# Shaping a minibinder against a C2 domain-containing protein

The target was a C2 domain-containing protein from Didymodactylos carnosus.

Target sequence: MFCLEKCKQERKTHSIIYTMGRLTVEVLEGRHLKNEDIGGEDDAYVELWLLDDQKDKQRTKVVNNSNNPKWKETLVFDLGGKKYDYLQVAVYDKDPVGQDHIGSAKVDLKNVYGSGESIEWITLAPGAGGTAINGLIHLKMKYEN

Starting binder: NQEERDAREFRRLLRQVGDPRFTAAQNTPSHQSRVITILALMDEEHYQRLKEAYERLLRRLAQ

The two are predicted to dock like this:
């Protein structure tokens, strides 16, 4: 059939798109986020990125006045055929003028690539390599090749 | 109550993490994940005490 060769070529092109890989991150909730404000709880949001230059940075909506926010928000990263070692995470308290950093983490993606998914509680630190805990976030991740 | 049971389990697991007789093979990602999950689910009062104990352990291990 003439259509078979054309269909094979179209499926090949479609397959190339699917082999670019995708990381889906559901930001479920935070718990015990450090509160720097005197007059209320945090107005918290989460930033996620894979690239060191942060060009792929995405963020959640703000959940107002809660140190235990529930975002339940899904962010999707197209991997472009690469397997990044870490998902980088930063959590902020939004102020009227700017924002204050609550905590950060680097999430090892090795197991997500291996098993296809993970659900994890992640400790947040004030900076890289610290031992202080400024709260936790709950992430569900999926890898599709 | 459930909070008190979870706090006891956390402290038990934390003692295993800090025990020099435990090898890297015994201190698995699953064990660490369980410790962190319990900490996350505590109420604020228990969280502050358990977090402080965990931070002290982490500081000792970093020396």
């Amino acid at each position: 059939m003439f259509c078979l060769e054309k269909c094979k070529q179209e499926r090949k092109t479609h397959s190339i798109i699917y082999t670019m890989g995708r990381l889906t991150v559901e930001v479920l909730e935070g718990r015990h986020l450090k509160n720097e404000d005197i007059g209320g709880e945090d107005d918290a949001y989460v930033e996620l990125w894979l690239l060191d230059d942060q060009k792929d940075k995405q963020r959640t909506k703000v959940v107002n006045n809660s140190n235990n926010p529930k975002w339940k928000e899904t962010l999707v990263f197209d991997l472009g055929g690469k397997k990044y070692d870490y998902l980088q995470v930063a959590v902020y308290d939004k102020d009227p003028v700017g924002q204050d950093h609550i905590g950060s983490a680097k999430v090892d993606l090795k197991n997500v690539y291996g098993s296809g998914e993970s659900i994890e509680w992640i400790t947040l630190a004030p900076g890289a390599g610290g031992t202080a805990i400024n709260g936790l976030i709950h992430l569900k991740m999926k890898y599709e090749n | 109550n459930q909070e008190e049971r979870d706090a006891r389990e956390f402290r038990r697991l934390l003692r295993q993490v800090g025990d020099p007789r435990f090898t890297a093979a015994q201190n698995t990602p699953s064990h660490q994940s369980r410790v962190i999950t319990i900490l996350a689910l505590m109420d604020e009062e228990h969280y502050q005490r358990l977090k402080e104990a965990y931070e002290r352990l982490l500081r000792r291990l970093a020396q």

Everything said here about structures and binding came from computational prediction, not from measurement.

## The end of helix 2

For L39S+A40F, far weaker binding was computed than for the starting design, our initial template. Binder A40 had nestled against target W121 and L136 and made backbone hydrogen bonds to R31 and H32, while binder L39 only grazed the target. The variant could not be placed reliably. Phenylalanine may have crowded a snug site, although the serine could also have been responsible.

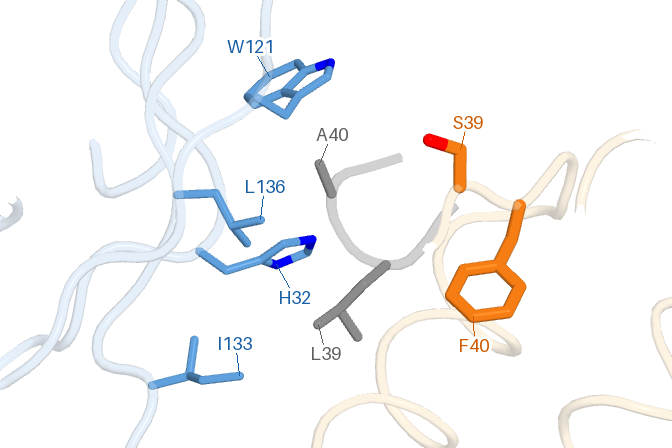
L39S+A40F on the template's pose, with old side chains in gray, new ones in orange, and target H32, W121, I133 and L136 in blue. Each close-up shows one of several predicted models, with close polar atoms joined by dashes; the text follows the consensus of the predictions, so the two can differ.

## Along helix 3

The L58P variant, modelled with the target, seemed no different as a binder. Leucine had rested on target T131; proline made no lasting contact. Since proline also tends to disrupt helices, this end of helix 3 appeared forgiving.

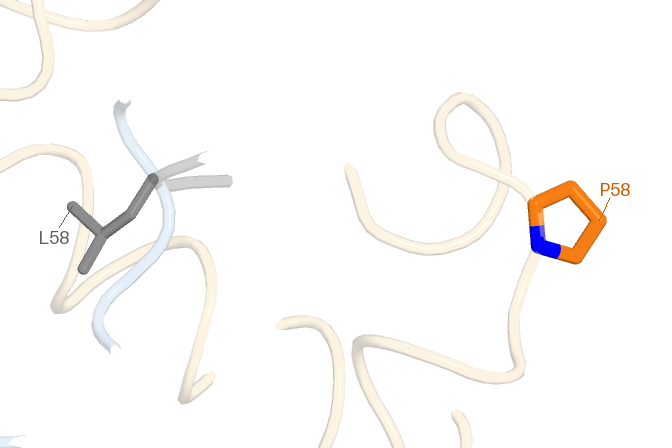
L58P, with the template overlaid on the variant's pose.

The model's output for E55D was essentially unaltered binding. Glutamate had lain against target A132 and I133, hydrogen-bonding to the I133 backbone. The shorter aspartate lost those contacts and the binder shifted, but new ones, including binder L14 against target I133, may have compensated.

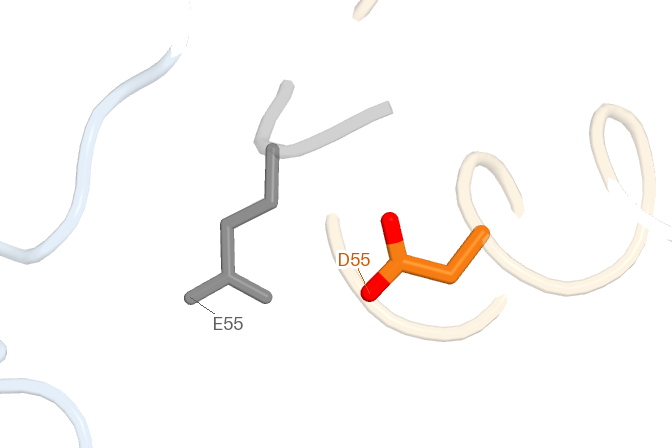
E55D, with the template superimposed on the new pose.

Had Y54R been adopted, the target was predicted to be held far more weakly. Tyrosine had packed against target I133, whereas arginine merely brushed T131, and the binder moved, losing contacts with target L136. A charged side chain was probably a poor partner for the nonpolar I133.

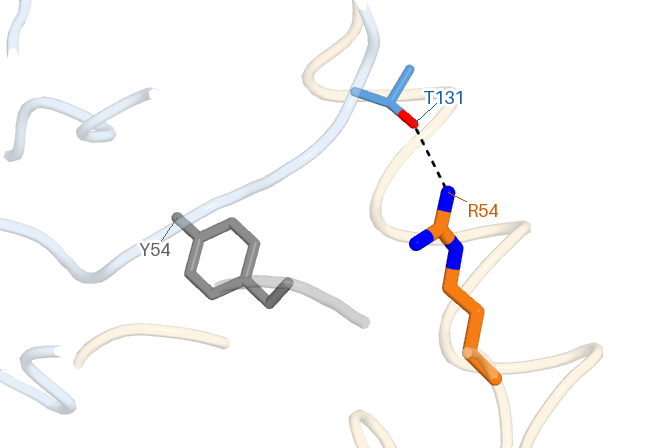
Y54R near target T131, with the template overlaid on the new pose.

## Around the loop between helices 2 and 3

For L41F, the computed binding was about the same. Leucine's backbone hydrogen bond to target R31 gave way to phenylalanine packing against target W121, perhaps an even trade.

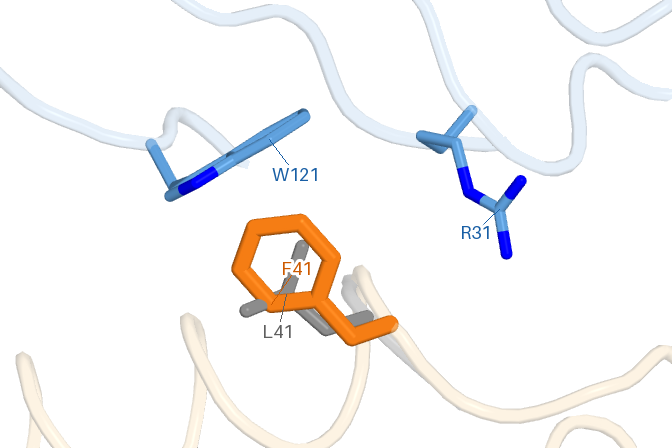
L41F beside target R31 and W121.

Modelled in the complex, E44R+L58V seemed a weaker binder. Binder E44 had hydrogen-bonded to target H32; arginine instead formed a salt bridge with target E41. Valine lost leucine's contact with target T131, and the pose changed. The new charge pair apparently did not cover the losses, though this variant alone could not separate the two replacements.

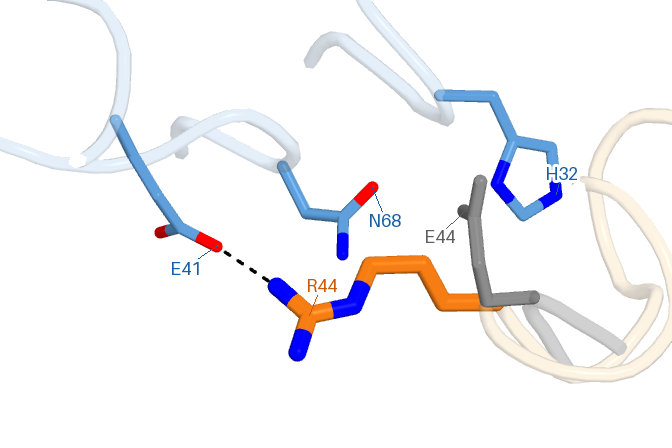
E44R with target H32, E41 and N68.

For M42A, the model returned practically unchanged binding. Alanine kept methionine's backbone hydrogen bonds to target R31 and H32, suggesting that a long side chain was unnecessary here.

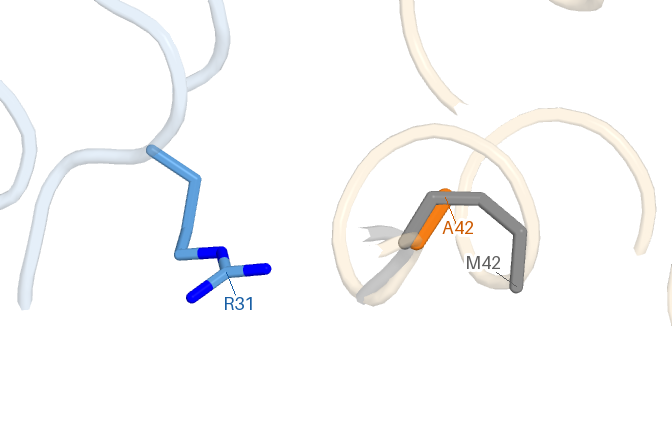
M42A next to target R31.

With T37Q+Y47F in place, the target was expected to be held about as tightly. Glutamine leaned on target W121 as threonine had, and phenylalanine preserved tyrosine's packing against target H32 and L136. The ring seemed sufficient without its hydroxyl.

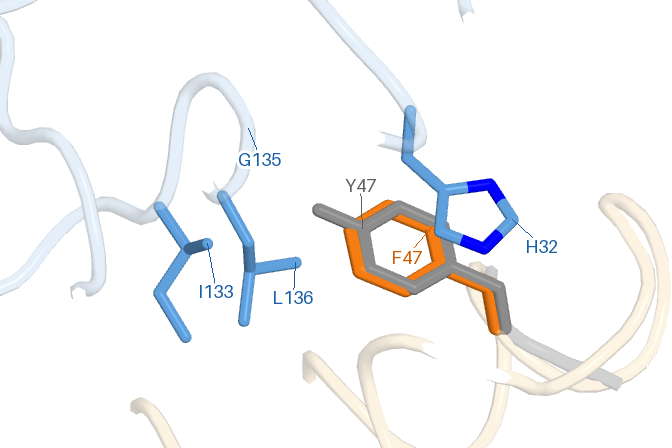
Y47F among target H32, I133, G135 and L136.

Much weaker binding was computed for D43W. Aspartate had only skimmed target R31 and H32, yet with tryptophan no dependable pose emerged. Those faint contacts did not explain the loss; perhaps the loop needed a small polar residue to keep its shape.

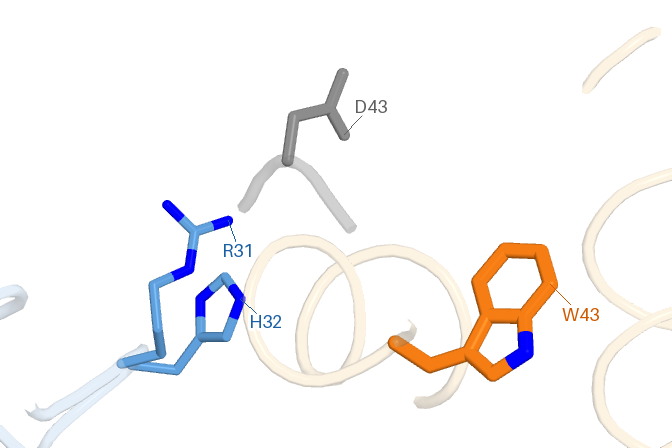
D43W on the template's pose, beside target R31 and H32.

The modelled E44D variant appeared to bind much like the template. Aspartate retained the hydrogen bond to target H32, so a shorter acidic side chain seemed able to do the same job.

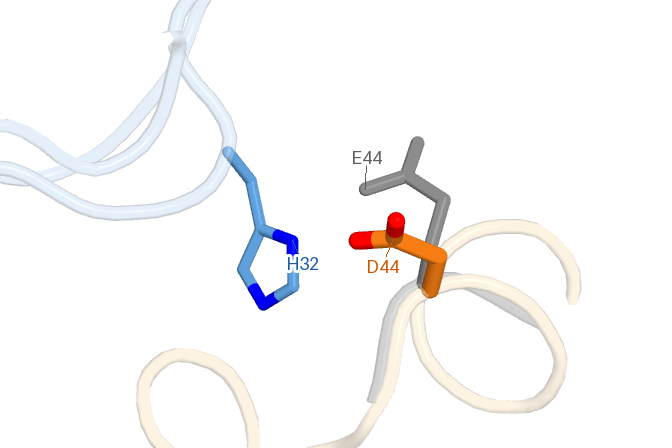
E44D with target H32.

## Helix 3 and the adjoining loop

The prediction for Y54L+R59T was largely unaltered binding. Leucine took over tyrosine's packing against target I133, and threonine hydrogen-bonded to target T131, where arginine had rested. Set beside Y54R, this suggested that position 54 needed hydrophobic surface more than an aromatic ring.

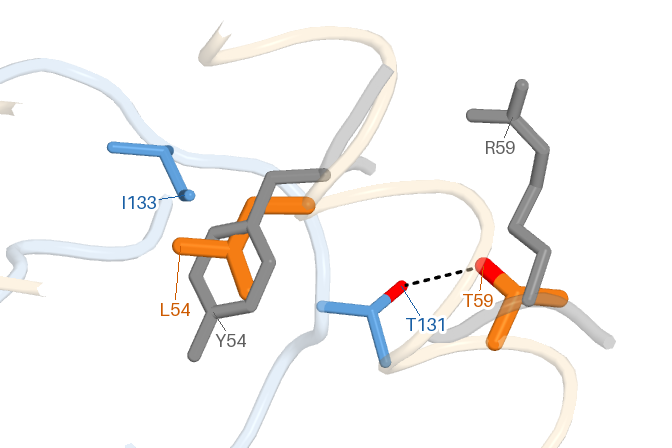
Y54L+R59T with target T131 and I133.

Had E44R been adopted alone, the predicted hold on the target would have been weaker. Arginine gave up the hydrogen bond to target H32 and lay against target N67, while binder K51 and Y54 came away from target I133. Both arginine variants had now fared worse, pointing to a preference for an acid here.

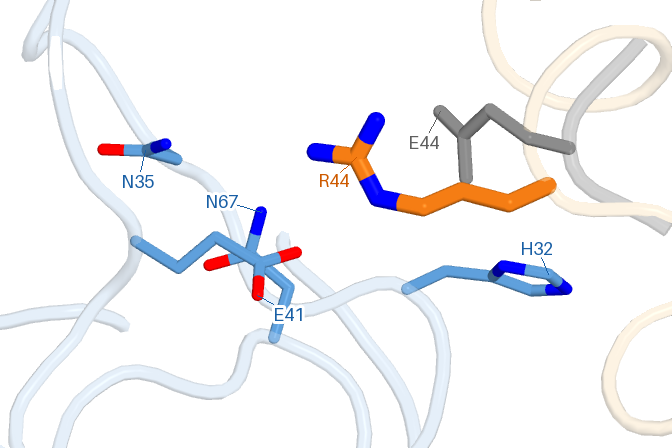
E44R amid target H32, N35, E41 and N67.

For M42I+E55A, the computation gave far weaker binding. Isoleucine kept the backbone bonds to target R31 and H32, but alanine lost hold of target A132 and I133, and the shifted binder shed contacts at its own A40 and L41. E55D had survived similar losses, so contacts alone offered little explanation. Branched isoleucine might have strained the loop, but neither replacement was tested separately.

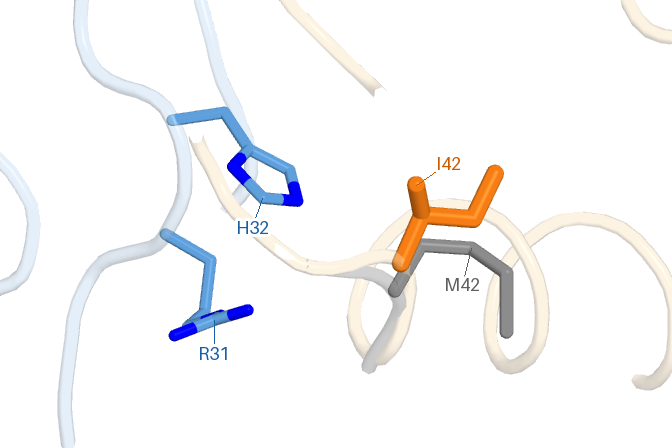
M42I beside target R31 and H32.

## Helix 2 and its surroundings

The F22M+L39M variant, modelled with the target, seemed a stronger binder, and it became the template. Binder position 22 had no stable target contact before or after. Where L39 had scarcely reached the target, M39 packed against I133 and made a backbone hydrogen bond to H32. Flexible, nonpolar methionine may have fitted this surface better, but that backbone bond had also appeared in unimproved variants, and F22M could have contributed through the fold.

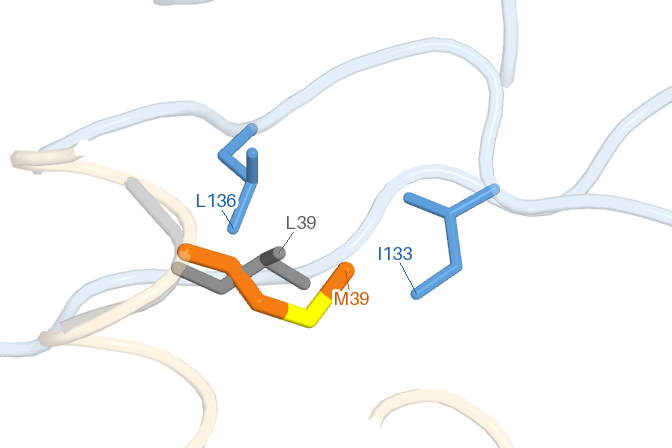
L39M with target I133 and L136.

The model's output for M39W+L41E was severely impaired binding relative to this new template. M39 had engaged target H32 and I133, and binder L41 had lightly touched target R31 and W121; afterwards, no convincing arrangement was found. Tryptophan's bulk, glutamate's charge or both may have been at fault.

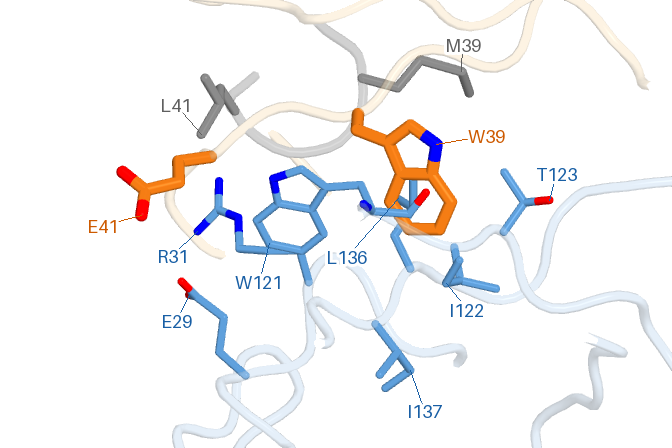
M39W+L41E on the template's pose, with target residues including E29, R31, W121 and L136.

With H31M adopted, the target was predicted to be held more tightly, and this replacement was carried forward too. Neither histidine nor methionine at binder position 31 made sustained target contact. However, binder I36, M39 and Y47 gained packing against target L136, while binder L14 and E44 lost theirs against I133 and H32, respectively. The benefit was presumably indirect, perhaps through how helix 2 settled.

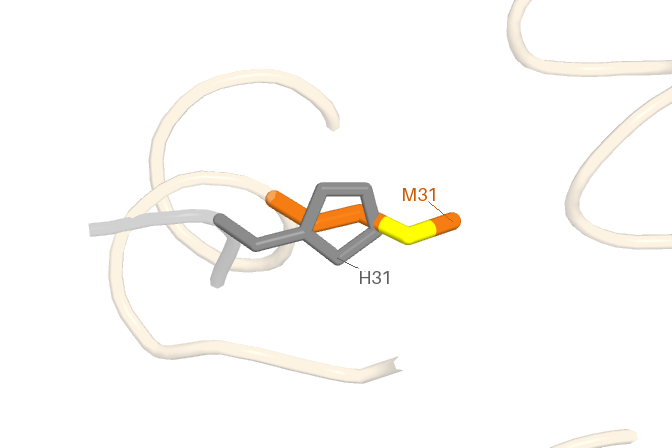
The H31M replacement in the binder.

## The face formed by helices 2 and 3

Binding computed for L58I was about equal to that of the updated template. Isoleucine met target T131 just as leucine had, consistent with a tolerant position.

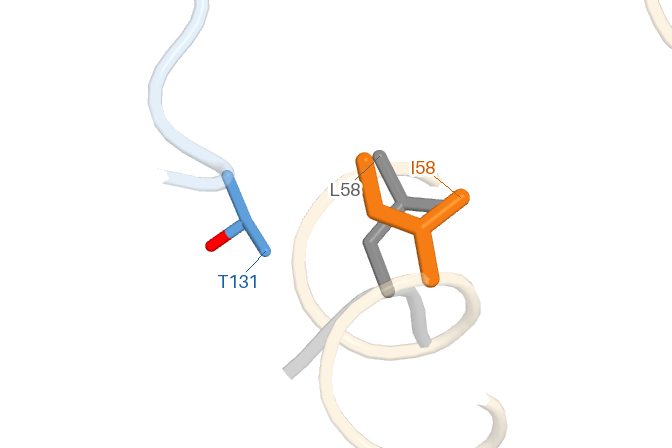
L58I beside target T131.

Once modelled, L41Y+E44I seemed a far weaker binder. L41 had made only glancing contact with target R31, while E44 had hydrogen-bonded to target H32; the variant had no trustworthy pose. An isoleucine side chain could not supply that bond, a plausible cause, although tyrosine's share remained unknown.

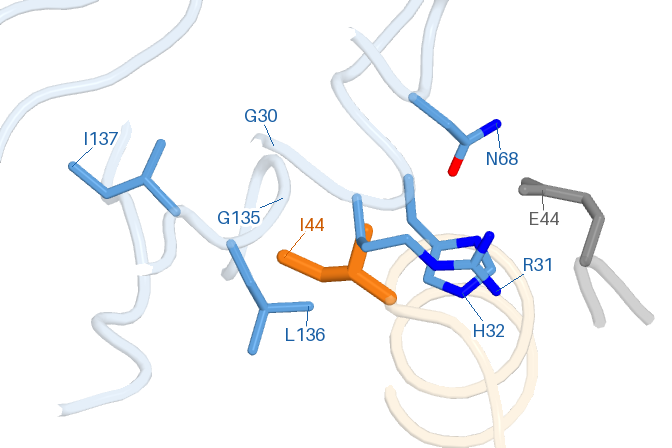
E44I on the template's pose, with target residues including R31, H32, N68 and L136.

## The whole interface

The best design was F22M+H31M+L39M, with a confidently modelled interface and predicted binding far stronger than at the start.

Final binder: NQEERDAREFRRLLRQVGDPRMTAAQNTPSMQSRVITIMALMDEEHYQRLKEAYERLLRRLAQ

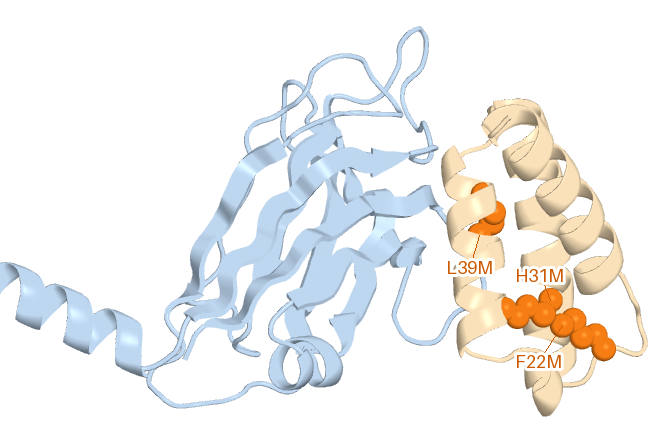
The final complex, with the target in pale blue, the binder in pale orange and the F22M+H31M+L39M side chains as orange spheres.

The predictions favored nonpolar cover for target W121 and L136, supplied by binder I36, M39, a small A40 and an aromatic ring at 47. Next to this patch, binder positions 39, 40 and 42 made backbone hydrogen bonds to the target's R31 and H32 pair, and an acid at 44, either glutamate or aspartate, reached H32. Methionine or alanine served at 42.

Along helix 3, binder K51, Y54 and E55 gathered around target I133, with hydrophobic character apparently preferred at 54. Binder positions 58 and 59, against target T131, seemed more permissive. Away from the contact surface, methionine was favored at binder position 31, whereas M22 was only ever judged together with M39.

The predictions argued against arginine at binder positions 44 or 54 and tryptophan at 43. They also disfavored L39S+A40F, M39W+L41E, M42I+E55A and L41Y+E44I, though only as pairs. Overall, this target appeared to want close hydrophobic packing beside an undisturbed set of backbone hydrogen bonds, with caution over large rings at binder positions 39, 40 and 43.